User: What chemical problem does this site on the ClpX-type ZB domain-containing protein, from the PVC group, pose for an antibody?

Advisor: Its largely helical surface mixes exposed hydrophobic side chains with both acids and lysines, so a binder must cover the greasy patches while finding partners for nearby charges. All structures and outcomes here are computed, and none is measured.

User: These are the sequences, numbered sequentially along each chain rather than by an antibody scheme.

Target: MDLNHILISVGKMIKCDLCKKRKGEIPVTDEKAGKQILICESCDLDLFDARTLQNKLVKEIKIQIKHHKKRQNIPAVNSLEYLMSII

Starting antibody Fv: VH: QVQLVQSGAEVKETGESLNISCKVSGNSFRTSFISWVRQMPGNGLEWMGRIYPLFSYTNYRPSFQGHVTISADKSTSTAYLQWRSLKASDTAMYYCARILVRYDREKGPLIVDVIWGQGTMVTVSS VL: EIVMTQSPLTLPVTPGAPASISCRSSQSLVDDDGDTLLDWYLQKPGQSPQLLIYLVSNRASGVPDRFSGSGSGTDFTLKISRVEAEDVGVYYCMQDYLYADFGQGTRLEIK

Computed backbone of the complex, before any changes:
């Protein structure tokens, strides 16, 4: 057994990027930023449910993007477009 | 069976902070919208805002933006409505509601299920 | 803000008679997918609100088929084919397009 492997695993736990509580183990691609985030199994299951079960969130995000573009609120548009990319 | 249980009635003074809660039993808290609705005495319903807990996505009616904060704790399946500084005009009944949409990829939304909490009466005196 | 206007504000009805409640929005509630984001709620005396109709015309689970919704764009109607005593309460239309807005409510009464 590699001692460095044991010491590394004791020294750090990478937290889930969504819940900030459980170990982040599952890579999910942020297509807009071109990088991966790490999420726990529970949040991965919730994300799958959101992608298959919730049309209302997508409709609201689309309407909000249109609204914020009209108001030139670019930070809000960027945040909403990121959310759309991971759904 | 899904049930929404809200925290108890509050009697407060102008300028105080307040946090009221809405605990959702059952599945799908993280992937449902949780809305807050105000009903001032003798008046109709007024939507305040909603949260999608999985992403902490919030949408506020503009008149409430900055006055209240809507949040959720995914680990306890609890949504919150918070004030930093209460006004006398905040005297009202506050309801939470959980909105679940079940979506079929071919047929679109098949089920919309909305369950309401029992309400939390908040009384603010000067 | 989308203004939702209901009429009448008070609706006295003889038991067994039909009832009709009108709701008008200040702008179209049709989204880019062609869905019309208009719902109806009932608040019975002393109770929390309950969903009756979603997306103009779809009955929520457990809602009797004597309730029906119709309309387009900005003009919507809730109909009750035969009013029963348990139908007493305040009926609200709600737009869900940009934020949400309730109408002022229609109080259904048995006369």
């Amino acid at each position: 057994m590699d001692l460095n492997h044991i010491l590394i695993s004791v020294g750090k736990m990478i937290k889930c990027d969504l819940c900030k509580k459980r170990k982040g183990e599952i890579p999910v691609t942020d297509e807009k930023a071109g990088k991966q985030i790490l999420i726990c199994e529970s949040c991965d299951l919730d994300l799958f449910d959101a992608r298959t079960l919730q049309n209302k969130l997508v409709k609201e995000i689309k309407i909000q993007i249109k609204h914020h573009k009209k108001r030139q609120n670019i930070p809000a548009v960027n945040s909403l477009e990121y959310l759309m990319s991971i759904i | 069976q899904v049930q929404l249980v809200q925290s108890g009635a509050e009697v407060k003074e102008t300028g105080e902070s307040l946090n009221i809660s809405c605990k959702v039993s059952g599945n799908s808290f993280r992937t449902s919208f949780i809305s807050w609705v105000r009903q001032m005495p003798g008046n109709g319903l007024e939507w305040m805002g909603r949260i999608y807990p999985l992403f902490s996505y919030t949408n506020y009616r503009p008149s409430f933006q900055g006055h209240v904060t809507i949040s959720a704790d995914k680990s306890t399946s609890t949504a919150y409505l918070q004030w930093r500084s209460l006004k006398a005009s905040d005297t009202a009944m506050y309801y939470c509601a959980r909105i679940l949409v079940r979506y079929d990829r071919e047929k679109g939304p098949l089920i919309v299920d909305v369950i309401w909490g029992q309400g939390t009466m908040v009384t603010v005196s000067s | 803000e989308i203004v939702m206007t209901q009429s009448p504000l008070t609706l006295p009805v003889t038991p067994g008679a039909p009832a009709s409640i009108s709701c008008r929005s200040s702008q179209s509630l049709v989204d880019d997918d062609g869905d019309t984001l208009l719902d109806w709620y009932l608040q019975k005396p002393g109770q929390s609100p309950q969903l009756l109709i979603y997306l103009v015309s779809n009955r929520a689970s457990g809602v009797p088929d004597r309730f029906s919704g119709s309309g387009s764009g900005t003009d919507f109607t809730l109909k009750i084919s035969r009013v029963e005593a348990e139908d007493v309460g305040v009926y609200y239309c709600m737009q869900d397009y940009l934020y949400a807005d309730f109408g002022q409510g229609t109080r259904l009464e048995i006369k």

This Fv is the reference until a variant beats it. What about heavy-chain N59W + light-chain Y97D + Y99W? Asn59 hydrogen-bonds to target Glu60, Tyr97 rests against target Ile63, and Tyr99 grazes target Gln64 and His67.

Advisor: The variant scores far below the reference, with no reliable pose. Losing a hydrogen bond or putting charge beside an isoleucine could hurt, but the swaps cannot be judged separately.

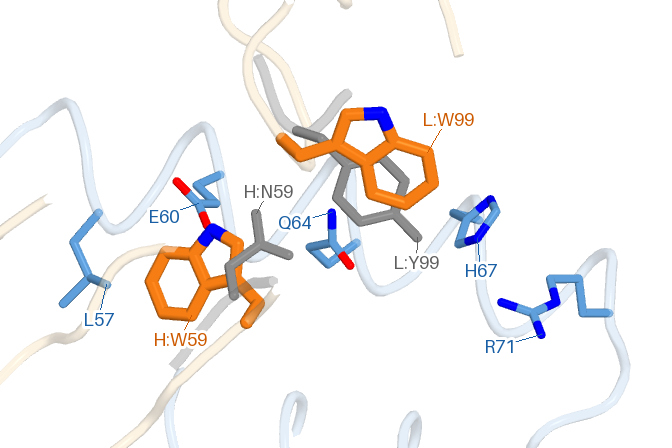
Heavy-chain N59W and light-chain Y99W near target Glu60, Gln64 and His67, with old side chains gray, new ones orange and target residues blue. Only one of the repeated predictions is pictured each time, with dashes for its possible hydrogen bonds; the description keeps to bonds found in a majority of the models.

User: And heavy-chain Y52L? This CDR-H2 tyrosine lies against target Gln54 and Leu57.

Advisor: It is a much poorer predicted binder, and its placement is uncertain. Leucine is still hydrophobic, so the site may need the ring's reach and flat shape.

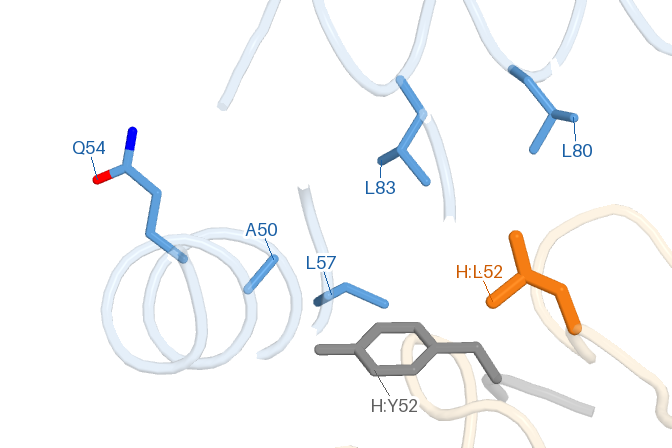
Heavy-chain Y52L near target Gln54 and Leu57.

User: What about heavy-chain L54I + F55S + light-chain L98G? Leu54 has no stable contact, Phe55 covers target Leu57, Leu83 and Ile87, and Leu98 meets target His67.

Advisor: It underperforms in silico. Ile54 only brushes target Leu53, Ser55 target Leu57, and Gly98 target Glu60, Ile63 and Gln64. Heavy-chain Tyr52 gains a hydrogen bond to target Lys56, while heavy-chain Tyr57 loses its own to target Glu60. Reduced hydrophobic cover is a plausible cause.

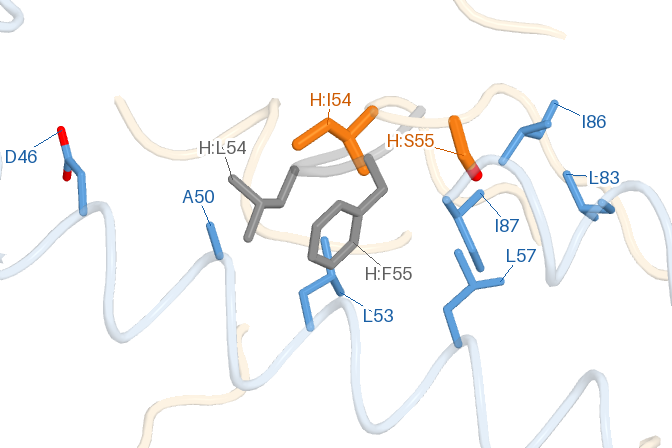
Heavy-chain F55S and L54I near target Leu53, Leu57, Leu83 and Ile87.

User: How does heavy-chain V101L + light-chain D31M fare? Val101 skims target Leu53, and Asp31 forms a salt bridge with target Lys59.

Advisor: It is expected to be a weaker binder, and no clear pose emerges. Methionine cannot form that salt bridge, though the larger leucine may also contribute.

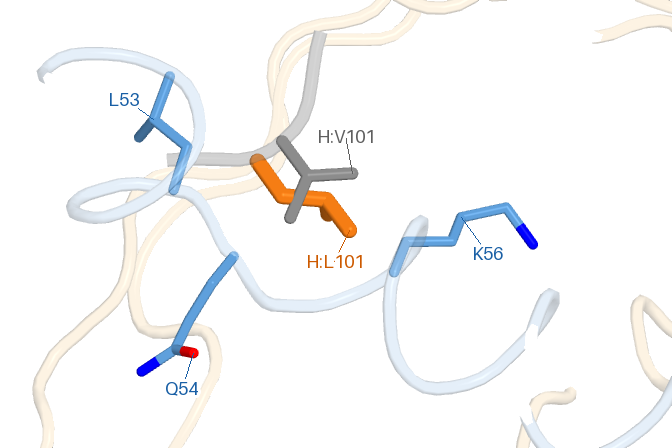
Heavy-chain V101L near target Leu53, Gln54 and Lys56.

User: And heavy-chain R30T, at a CDR-H1 arginine with no lasting target contact?

Advisor: This variant scores above the reference and replaces it. Thr30 makes no lasting contact either, and heavy-chain Tyr52 loses its packing against target Gln54. The contacts do not explain the gain.

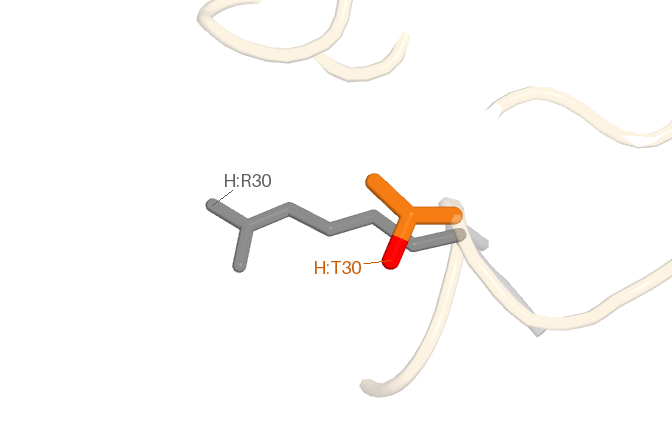
Heavy-chain R30T, with no target residue close enough to draw.

User: What about heavy-chain R50G + F55L + I99L? Arg50 pairs with target Glu60, Phe55 covers target Leu57, Leu83 and Ile87, and Ile99 meets target Leu53 and Lys56.

Advisor: The combination is predicted to be very harmful, leaving no dependable pose. It removes a salt bridge and reshapes hydrophobic contacts, and any of these changes could matter.

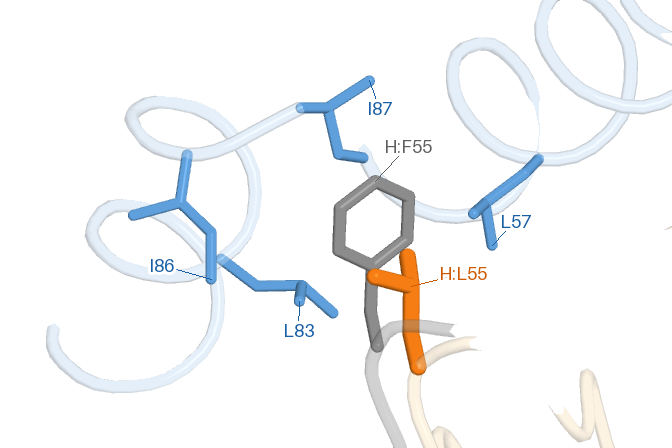
Heavy-chain F55L near target Leu57, Leu83, Ile86 and Ile87.

User: And heavy-chain Y52I + I99F + light-chain D35N? Tyr52 touches target Leu57, Ile99 target Leu53 and Lys56, and Asp35 forms a salt bridge with target Lys59.

Advisor: It scores far below the reference and cannot be placed confidently. That fits Y52L, which also removes the ring, but added bulk and a lost charge confound the comparison.

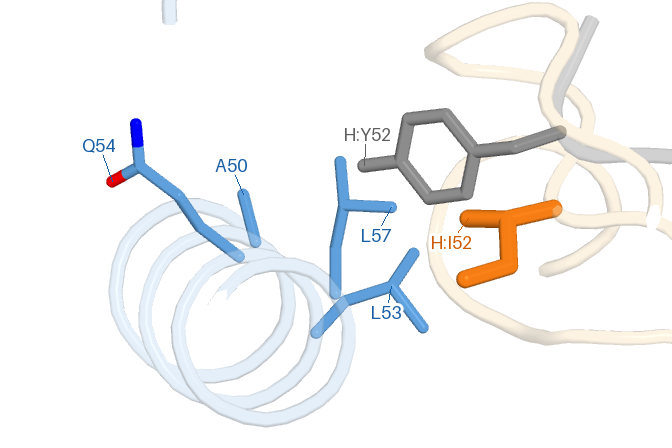
Heavy-chain Y52I near target Leu53, Gln54 and Leu57.

User: How about heavy-chain F33D + L100K + P109V? Phe33 lies against target Lys56, Leu57 and Glu60, while the CDR-H3 pair makes no steady contact.

Advisor: A much weaker binder is expected, with its pose unresolved. Aspartate would strip hydrophobic cover and might repel target Glu60; the other swaps could disturb the loop.

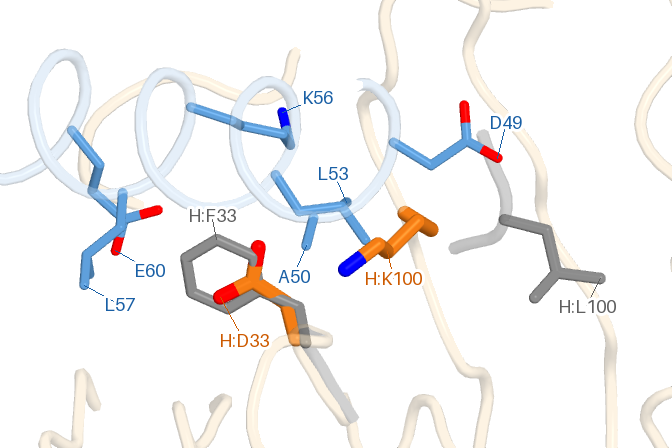
Heavy-chain F33D and L100K near target Leu53, Lys56, Leu57 and Glu60.

User: What does heavy-chain T31I do? Thr31 lightly touches target Ala50 and Leu53.

Advisor: It underperforms in silico. Ile31 holds no steady contact, so the extra hydrophobic bulk apparently buys nothing, and threonine's small size or hydroxyl may suit this edge better.

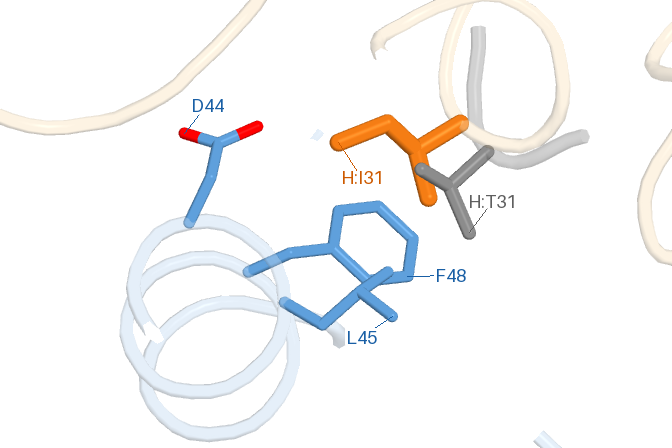
Heavy-chain T31I with target Asp44, Leu45 and Phe48.

User: And heavy-chain Y52G, where the tyrosine leans on target Leu57?

Advisor: This is a far poorer predicted binder, lacking a settled pose. Glycine removes the side chain and may loosen the loop. Together with the leucine and isoleucine variants, it suggests that the ring matters.

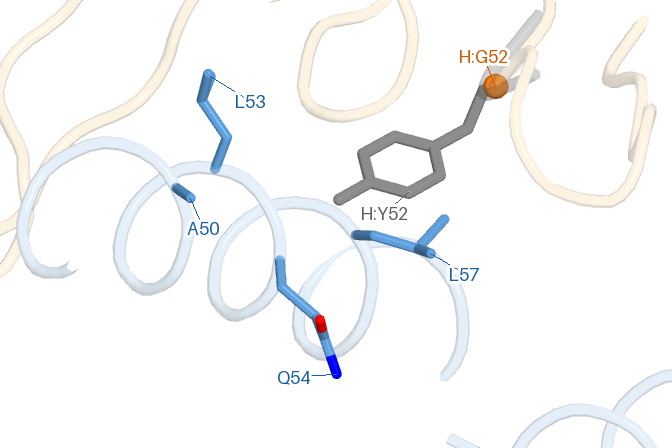
Heavy-chain Y52G near target Leu53, Gln54 and Leu57.

User: What about light-chain L37I + Y99D? Leu37 grazes target Lys59 and Ile63, and Tyr99 grazes target Gln64, His67 and His68.

Advisor: The pair scores far below the reference, without a trustworthy pose. Such faint contacts hardly explain it; these residues may instead support their loops.

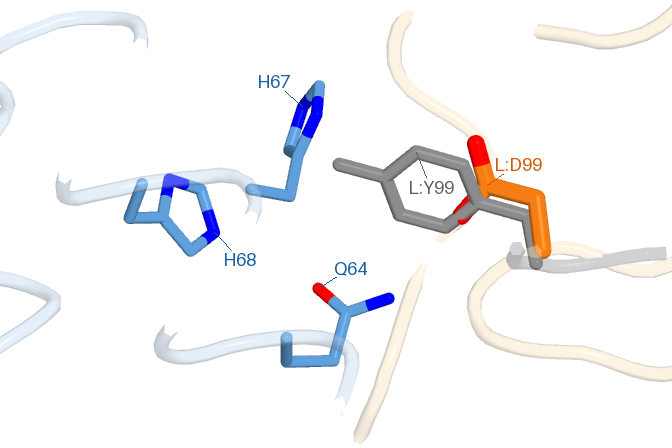
Light-chain Y99D near target Gln64, His67 and His68.

User: And heavy-chain R50P + light-chain L98G? Arg50 forms a salt bridge with target Glu60, and Leu98 sits against target His67.

Advisor: They are predicted to be very harmful, and the pose is uncertain. Proline removes the charge and may distort the strand, while glycine gives up packing. Neither swap is isolated.

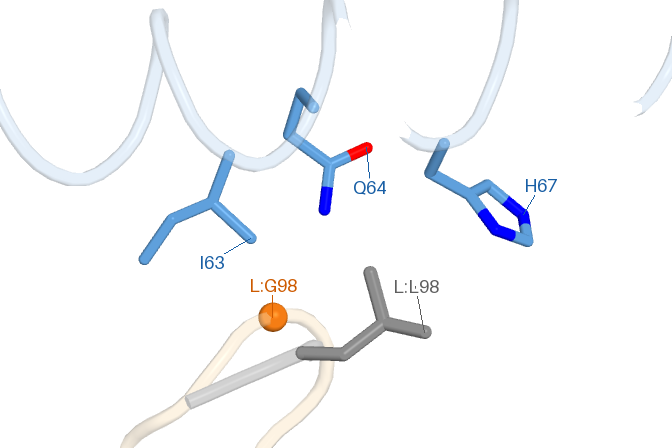
Light-chain L98G near target Ile63, Gln64 and His67.

User: How does heavy-chain F33G fare alone? Its ring spans target Lys56, Leu57 and Glu60.

Advisor: It underperforms heavily in silico. Gly33 merely skims target Leu53. Heavy-chain Phe55 loses target Leu83 and Ile87, heavy-chain Tyr52 replaces Tyr57 in hydrogen-bonding to target Glu60, and heavy-chain Arg50 sits near target Lys56, a like charge. The ring probably holds its neighbors in position.

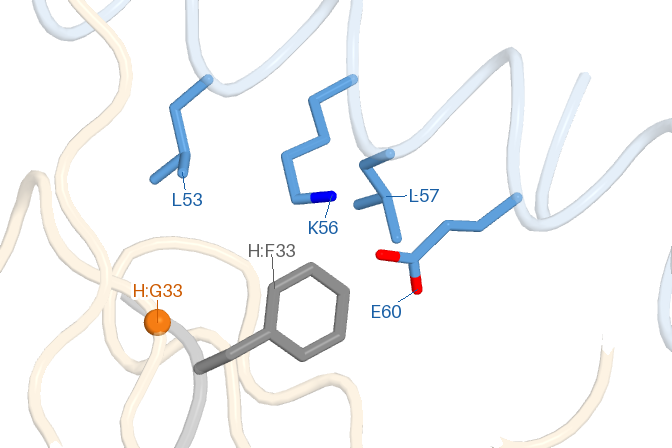
Heavy-chain F33G near target Leu53, Lys56, Leu57 and Glu60.

User: What about heavy-chain N59W + light-chain D31F? Asn59 hydrogen-bonds to target Glu60, and Asp31 both packs and pairs with target Lys59.

Advisor: The variant is expected to be a far weaker binder, with no reliable pose. Both swaps put bulky rings in place of small polar partners for charged residues. That echoes the earlier variants at these positions, though neither is changed alone.

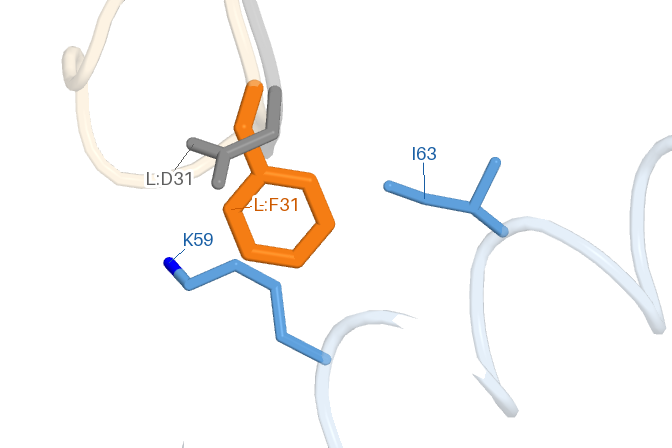
Light-chain D31F near target Lys59 and Ile63.

User: And heavy-chain Y103L + D113N + light-chain L37Y? Tyr103 rests on target Phe48, Asp113 has no stable contact, and Leu37 brushes target Lys59 and Ile63.

Advisor: It outperforms the reference in silico and takes its place. Leu103 still meets target Phe48, Asn113 remains without stable contact, and Tyr37 grazes target Lys59. Heavy-chain Tyr52 regains target Gln54. These modest changes do not reveal which swap helps.

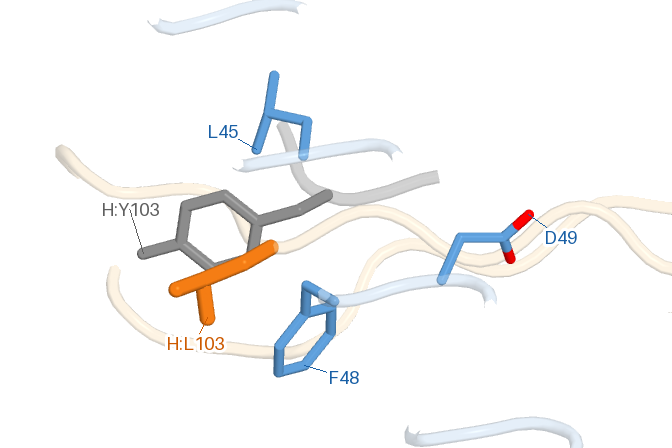
Heavy-chain Y103L near target Leu45, Phe48 and Asp49.

User: What does heavy-chain T31I do in this background, where Thr31 nestles against target Ala50?

Advisor: It is a poorer predicted binder. Ile31 reaches target Asp46 and Ala50, and CDR-H3 gains some contacts, but heavy-chain Tyr52, Ile99 and Val101 lose target Gln54, Leu53 and Thr52, respectively. Isoleucine underperforms in both backgrounds, perhaps because its bulk shifts the fit.

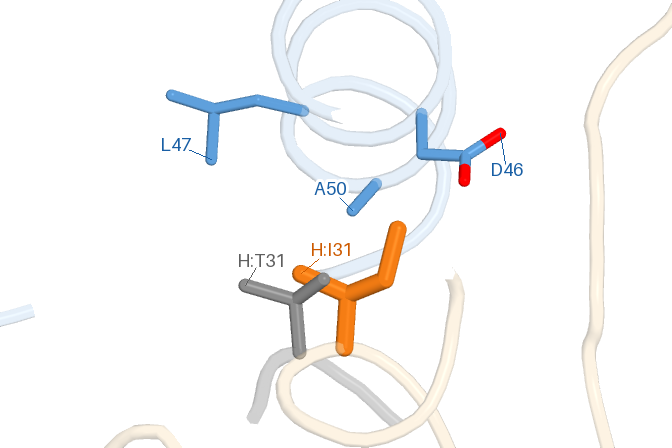
Heavy-chain T31I near target Asp46, Leu47 and Ala50.

User: And heavy-chain L103Q + light-chain Y99W? Leu103 contacts target Phe48, and Tyr99 lies against target Gln64 and His67.

Advisor: This variant scores above the reference and succeeds it. Gln103 keeps target Phe48, while Trp99 only brushes target His67. Heavy-chain Phe55 gains target Ile86 and light-chain Asp31 gains target Ile63, although heavy-chain Arg102 loses a salt bridge to target Asp49 and heavy-chain Asp104 nears the like-charged target Glu41. Wider packing may outweigh those costs. Neither swap earns separate credit, but Y99W is tolerated here, so it need not explain the first variant's result.

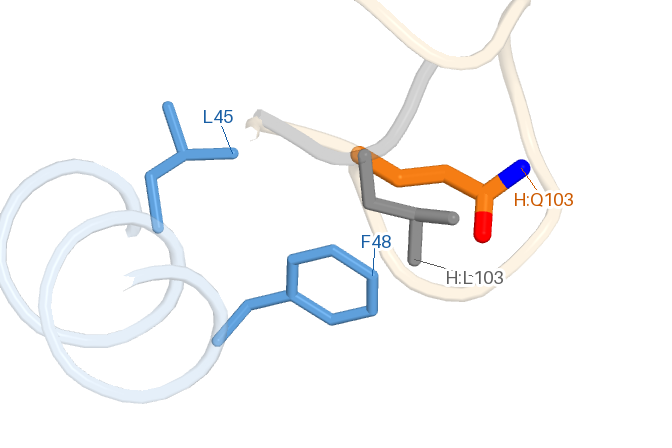
Heavy-chain L103Q near target Leu45 and Phe48.

User: Which design is best overall?

Advisor: That last variant, which carries heavy-chain R30T + Y103Q + D113N and light-chain L37Y + Y99W. It is a far better predicted binder than the start, with a confidently modelled interface.

Final Fv: VH: QVQLVQSGAEVKETGESLNISCKVSGNSFTTSFISWVRQMPGNGLEWMGRIYPLFSYTNYRPSFQGHVTISADKSTSTAYLQWRSLKASDTAMYYCARILVRQDREKGPLIVNVIWGQGTMVTVSS VL: EIVMTQSPLTLPVTPGAPASISCRSSQSLVDDDGDTYLDWYLQKPGQSPQLLIYLVSNRASGVPDRFSGSGSGTDFTLKISRVEAEDVGVYYCMQDYLWADFGQGTRLEIK

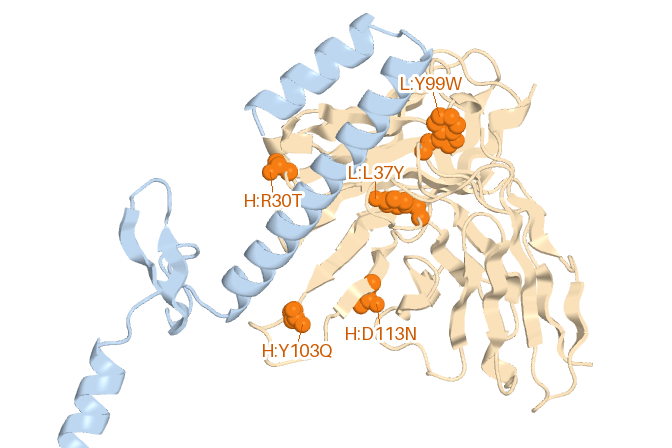
The final complex, with the target pale blue, the binder pale orange and side chains that differ from the start as orange spheres.

User: What does this target want from a binder?

Advisor: The predictions favor aromatic cover around target Leu57 from heavy-chain Phe33, Tyr52, Phe55 and Tyr57, with the latter two extending to target Leu83. Single swaps support Phe33 and Tyr52 most directly.

They also favor matched polar partners, although that evidence comes from contacts and combined swaps. Heavy-chain Arg50, Tyr57 and Asn59 engage target Glu60. Light-chain Asp31, Asp33 and Asp35 surround target Lys59, while Asp32 and Asp96 pair with target Lys66 and Lys56. Light-chain Tyr37, Tyr97 and Leu98 cover target Ile63.

In the final model, heavy-chain Arg98, Arg102 and Arg105 pair with target Asp49, Asp46 and Asp44, and heavy-chain Val101, Gln103 and Leu110 surround target Phe48. Heavy-chain position 103 need not be aromatic, and threonine is favored over arginine at heavy-chain 30.

The predictions argue against removing the central rings, trading small polar partners for bulky hydrophobic side chains, or placing isoleucine at heavy-chain 31.